Mutating an Antibody Fv Against a Penicillium C2H2-Type Domain-Containing Protein

The target was a C2H2-type domain-containing protein from Penicillium.

Target sequence: MVRYSQHSSYQWYTAQRSTNGLNLPALLAPDNRGYTPLYQGERFCRASNCGKDTLATSTNNLRKHYASKYPELILNAAEGRPITVEETTAIALYTALRDTYDARVAATVEAAALNKPAILHSPYRDEKAS

Starting Fv, with VH and VL each numbered sequentially: VH: QVQLQESGPGLVAPSQSLSITCTVSGFLLSFHNVNWVRQPPGKGLEWLGMIKSGGSTAYNSALKSRLSISKDNSKSQVFLKMNSLHTDDTARYYCARDRKTDLLYWGQGTTVTVSS VL: DIVLTQSPASLSASVGETVTITCRASGNVDIHLAWYQQKQGKSPQLLVYYIHFLADGVPSRFSGSGSGTQYSLKINSLQPDDFGSYYCQHYDGVFTFGGGTKLEIK

Nothing was measured at the bench; all structures and effects on binding were computed predictions.

The first design carried VL Phe53Ala. This CDR-L2 phenylalanine lay against Ala92, Leu93 and Ala96 on a target helix. In a word, predicted binding was worse than for the starting Fv, the initial reference, and by a wide margin. No reliable binding mode emerged, probably because a methyl group could not cover the nonpolar patch as the ring had.

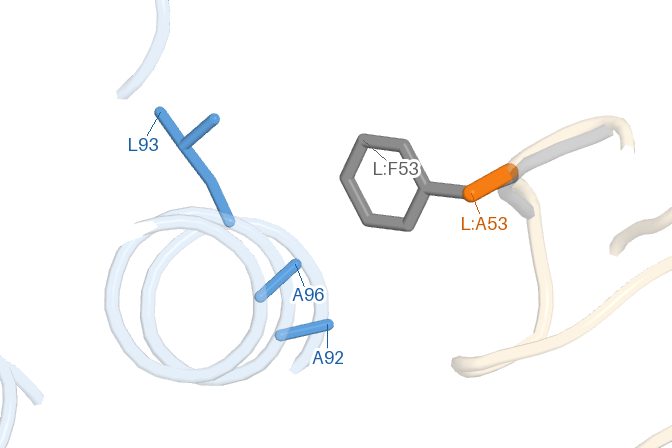
VL Phe53Ala overlaid on the reference pose, with the old side chain gray, the new one orange, and target Ala92, Leu93 and Ala96 blue. Throughout, dashed lines are the polar contacts of just the one model drawn; a bond that most other predictions lack is treated as absent in the text.

VL Phe53Tyr added a hydroxyl to the same ring. Predicted affinity fell far below that of the reference. The complex could not be modelled with confidence, and the hydroxyl may have lacked room or a polar partner.

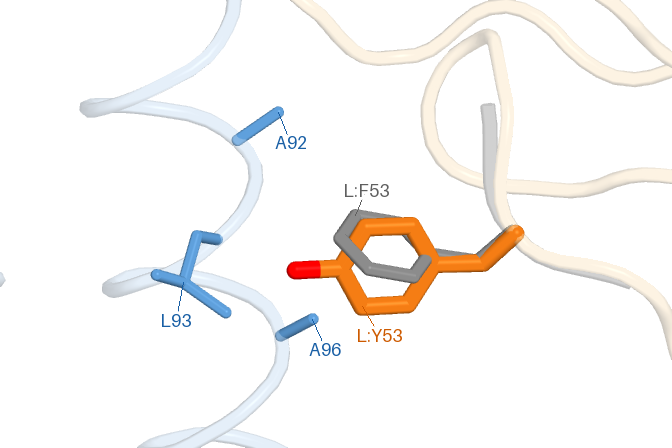
VL Phe53Tyr overlaid on the reference pose near target Ala92, Leu93 and Ala96.

VL Ile31Val shortened a CDR-L1 side chain that touched target Ile91, Ala92 and Thr95. The mutation was expected to strengthen binding, and this design became the reference. Valine kept those contacts, the Fv shifted, and framework residue VL Ser67 reached target Thr88. The smaller nonpolar group perhaps let the helix settle more comfortably.

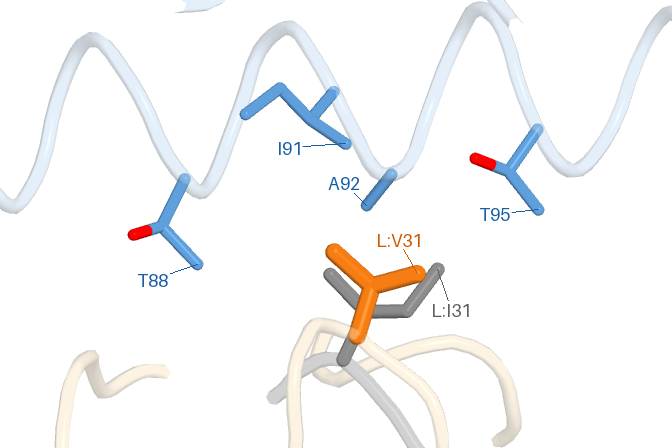
VL Ile31Val with target Thr88, Ile91, Ala92 and Thr95.

VH Phe31Arg replaced a CDR-H1 ring that rested on Val109, Glu110 and Ala113, in another helical stretch of the target. In the model, the variant seemed to bind far less strongly than the reference. It had no dependable placement. Although arginine might have paired with Glu110, the site apparently favored a broad nonpolar face.

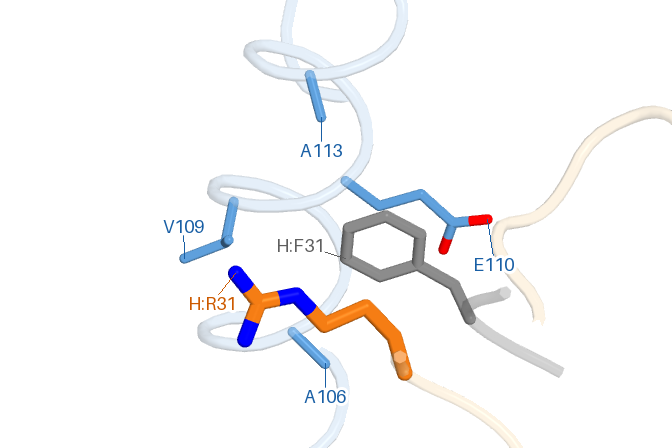
VH Phe31Arg with target Ala106, Val109, Glu110 and Ala113.

VL Tyr50Leu removed a CDR-L2 tyrosine that contacted target Thr95, Ala96 and Asp99 and hydrogen-bonded to the aspartate. Its effect was to raise predicted affinity, so it was carried forward alongside VL Val31. In a shifted pose, leucine touched Thr95 and Ala96 but not Asp99. Nonpolar fit probably mattered more than the hydrogen bond, which may have gained little over bonding to water.

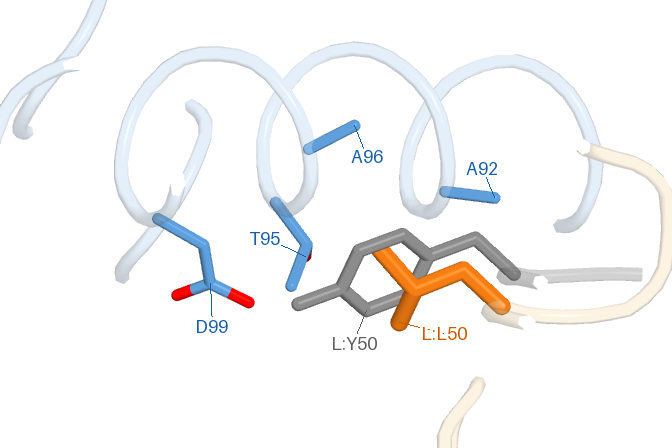
VL Tyr50Leu with target Ala92, Thr95, Ala96 and Asp99.

VL Val31Thr exchanged a methyl for a hydroxyl in the valine lying against target Ile91, Ala92 and Thr95. The computed verdict, in short, was much worse than the reference. The Fv moved, and threonine retained Ile91 and Ala92 but lost Thr95. Because valine and threonine are similar in shape, polarity was the likely cause.

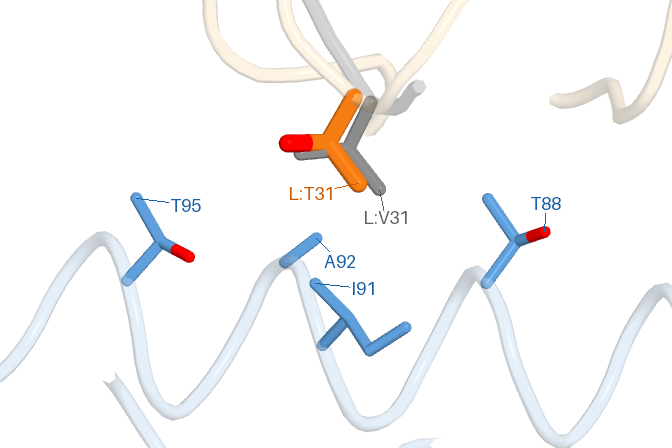
VL Val31Thr with target Thr88, Ile91, Ala92 and Thr95.

VL Leu50Pro altered the leucine in contact with target Thr95 and Ala96. For this variant, modelled affinity decreased sharply relative to the reference. Its position on the target was uncertain. Proline has less reach, lacks an amide hydrogen and restricts the backbone, so it may have distorted CDR-L2.

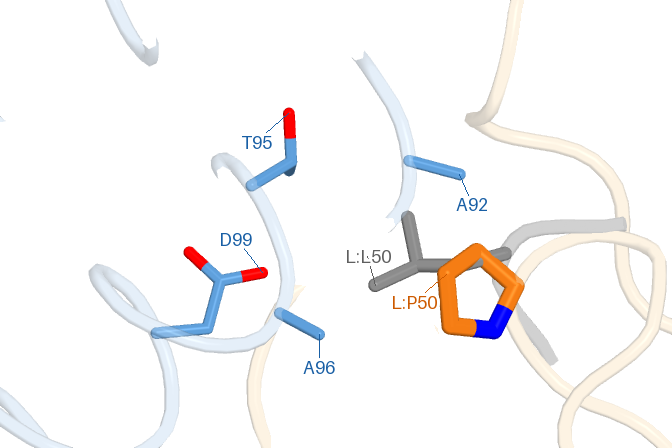
VL Leu50Pro overlaid on the reference pose near target Ala92, Thr95, Ala96 and Asp99.

VL His52Glu placed an acid where a CDR-L2 histidine had leaned on target Thr89. The prediction was that it greatly weakened binding. No convincing complex was obtained, plausibly because the carboxylate would have shed water without meeting a positive charge.

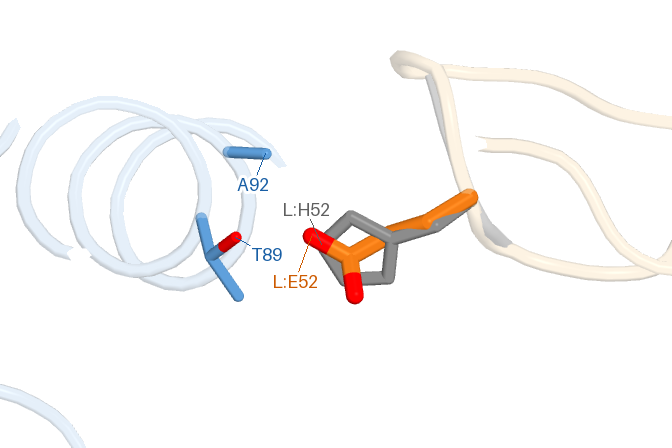
VL His52Glu overlaid on the reference pose near target Thr89 and Ala92.

VH Phe31Leu put a smaller nonpolar group in place of the ring spanning target Val109, Glu110 and Ala113. This design appeared, by computation, to bind less strongly than the reference. The pose changed, leucine touched only Glu110, and VH Leu28 lost target Ala113. Leucine cost less than arginine had, suggesting that both nonpolar character and breadth counted here.

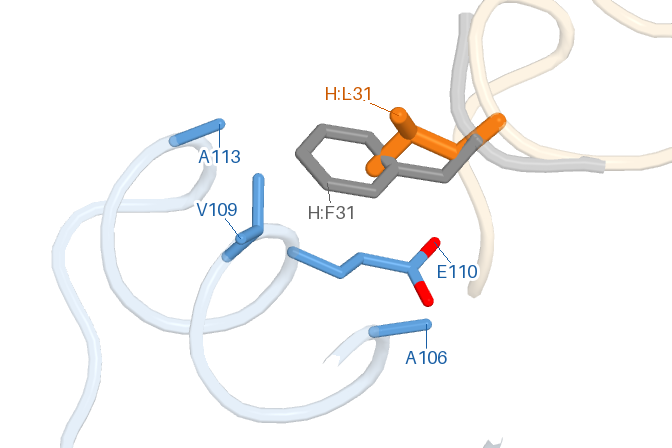
VH Phe31Leu with target Ala106, Val109, Glu110 and Ala113.

VL Asp30Asn neutralized a CDR-L1 residue that only grazed target His7 and Ile91. It left predicted affinity about unchanged, and the reference was kept. Asparagine just brushed target Thr88, so the charge at this peripheral position probably contributed little.

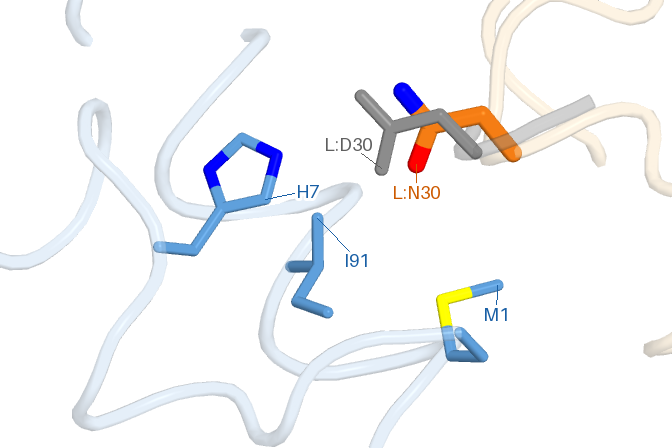
VL Asp30Asn with target Met1, His7 and Ile91.

VL Phe53Tyr, at the ring covering target Ala92, Leu93 and Ala96, was tried again, now with VL Val31 and Leu50 present. Summed up briefly, predicted binding was far worse than for the reference. Once more no trustworthy complex formed, so the nearby mutations had apparently not accommodated the hydroxyl.

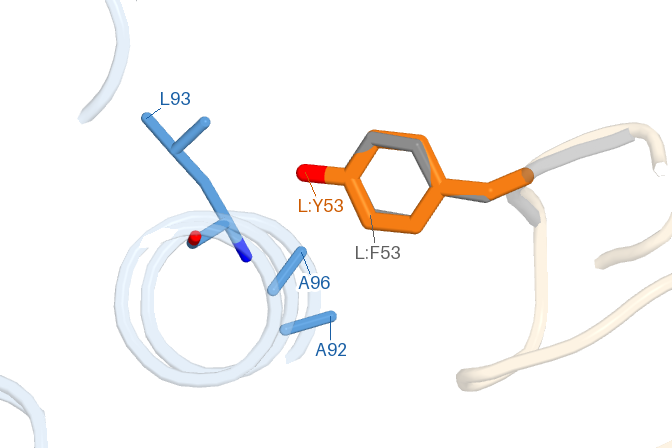
VL Phe53Tyr overlaid on the current reference pose near target Ala92, Leu93 and Ala96.

VL Phe53Ile offered the same target patch a branched aliphatic side chain. Computed affinity dropped steeply relative to the reference. The Fv could not be placed reliably, which suggested that hydrophobicity was insufficient without the ring's size and flat shape.

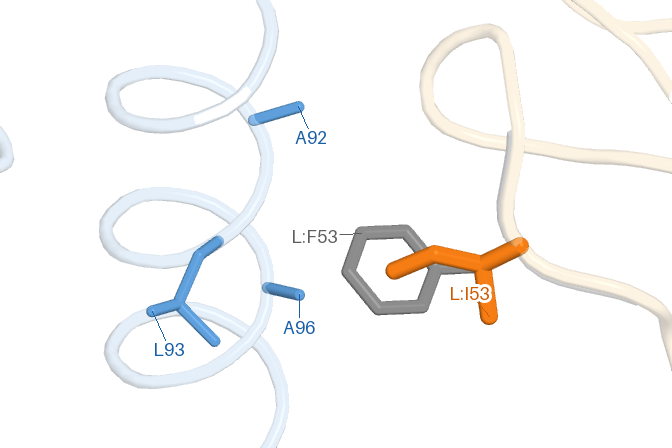
VL Phe53Ile overlaid on the reference pose near target Ala92, Leu93 and Ala96.

VH His32Leu replaced a CDR-H1 histidine that hydrogen-bonded to target Glu110. The mutation was expected to weaken binding severely. The model settled on no credible arrangement. Leucine cannot donate a side-chain hydrogen bond and probably left the glutamate poorly satisfied beside a nonpolar group.

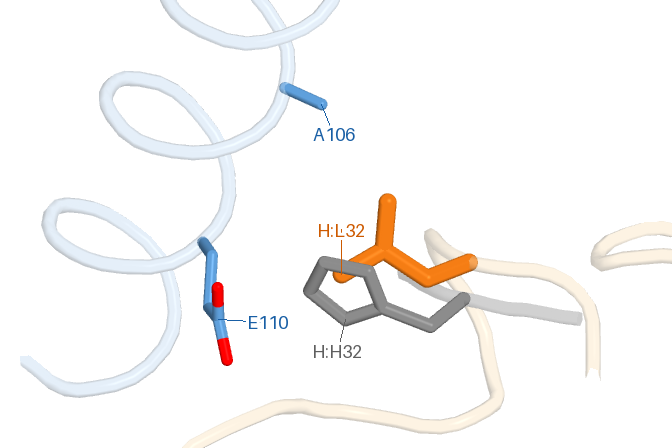
VH His32Leu with target Ala106 and Glu110.

VL Phe53Arg introduced a long, charged side chain where the ring met target Ala92, Leu93 and Ala96. The prediction indicated much weaker binding than for the reference. The binding mode was again unresolved, consistent with a patch that offered no partner for a charge.

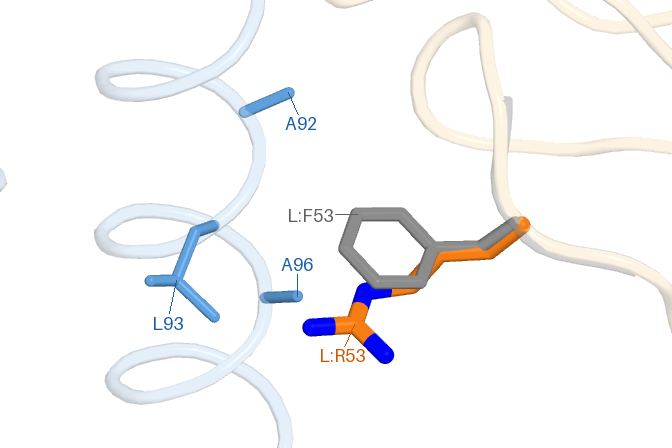
VL Phe53Arg overlaid on the reference pose near target Ala92, Leu93 and Ala96.

VH Phe27Asn changed a CDR-H1 residue that made only glancing contact with target Glu110. It lowered predicted affinity drastically. Asparagine made no persistent target contact, the Fv shifted, and VH Leu28 no longer packed against Glu110. The ring's own contact did not explain so large a loss; it may instead have supported the loop's conformation.

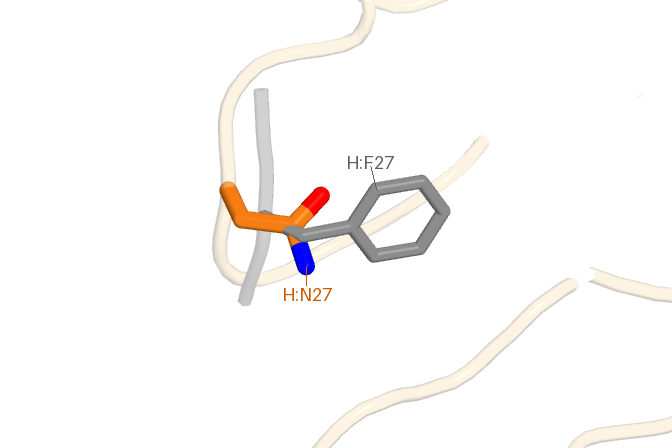
VH Phe27Asn, with the reference Fv overlaid on the new pose and no target residue near enough to draw.

VL His52Leu substituted a nonpolar side chain for the histidine against target Thr89. In a word, predicted binding was better, and this design became the reference. The pose adjusted, with leucine still on Thr89. The contacts alone did not explain the gain, but leucine may have suited the threonine's methyl group and been easier to bury than histidine or glutamate.

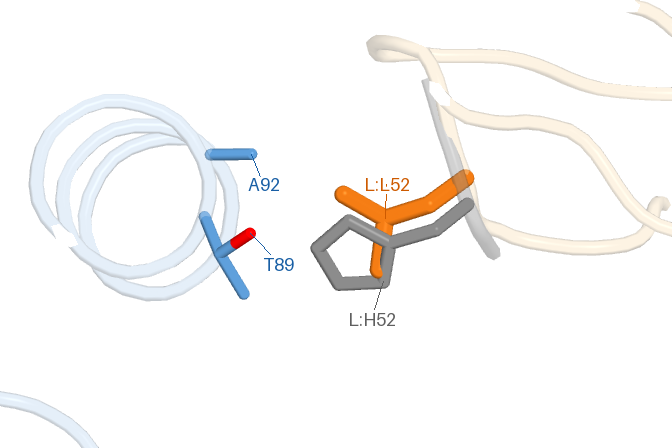
VL His52Leu with target Thr89 and Ala92.

VH Leu28Gly removed a CDR-H1 side chain that touched target Glu110, Ala113 and Leu114, at a position whose backbone hydrogen-bonded to Glu110. Predicted affinity roughly matched the reference, and the mutation was not retained. Glycine lost the packing but preserved the backbone bond. As the Fv shifted, VL Leu52 gained target Ala92, while VH His32 stopped packing against Glu110. Either the side chain contributed little or the rearrangement compensated for it.

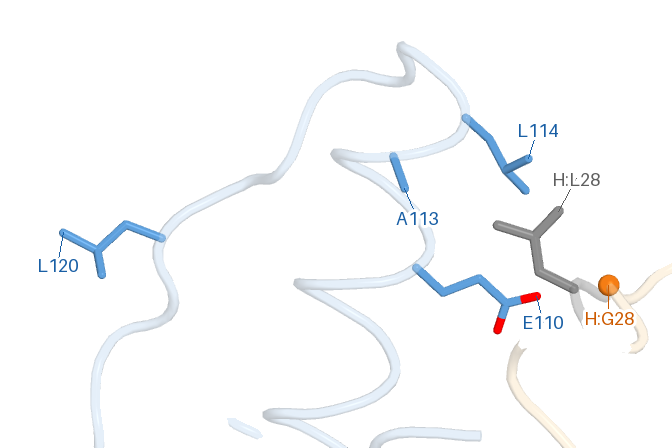
VH Leu28Gly with target Glu110, Ala113, Leu114 and Leu120.

The best design overall combined VL Ile31Val, Tyr50Leu and His52Leu. It was predicted to bind far better than the starting Fv, and its interface was modelled with confidence.

Final sequence: VH: QVQLQESGPGLVAPSQSLSITCTVSGFLLSFHNVNWVRQPPGKGLEWLGMIKSGGSTAYNSALKSRLSISKDNSKSQVFLKMNSLHTDDTARYYCARDRKTDLLYWGQGTTVTVSS VL: DIVLTQSPASLSASVGETVTITCRASGNVDVHLAWYQQKQGKSPQLLVYLILFLADGVPSRFSGSGSGTQYSLKINSLQPDDFGSYYCQHYDGVFTFGGGTKLEIK

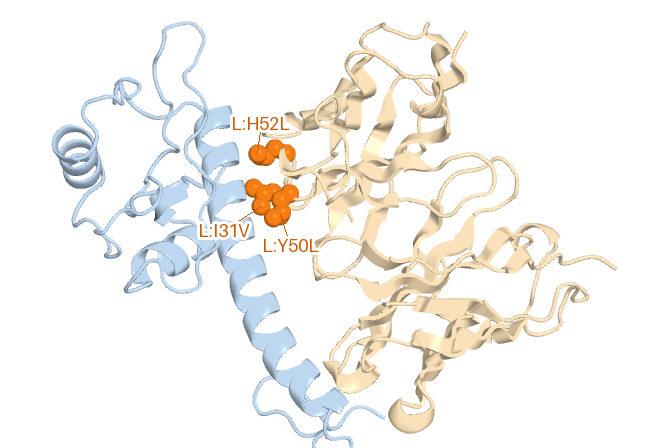
The final complex, with the target pale blue, the Fv pale orange and the mutated side chains as orange spheres.

Along the target helix from Thr89 to Ala96, the predictions favored closely fitted nonpolar side chains: VL Val31 against Ile91, Ala92 and Thr95, VL Leu50 against Thr95 and Ala96, and VL Leu52 against Thr89. VL Phe53, over Ala92, Leu93 and Ala96, tolerated none of the replacements tried. Added hydroxyls or charges at the positions tested along this helix were disfavored, as was proline at VL position 50, whereas the hydrogen bond to target Asp99 was dispensable.

Around target Glu110, the predictions favored a hydrogen-bonding side chain at VH His32, a broad ring at VH Phe31 reaching Val109 and Ala113, and retention of VH Phe27, probably as loop support. The side chains of VH Leu28 and VL Asp30 looked more permissive, although Asp30 hydrogen-bonded to target His7 in the final model. VH Lys100 lay near the like-charged target Arg98, a possible repulsion that remained untested.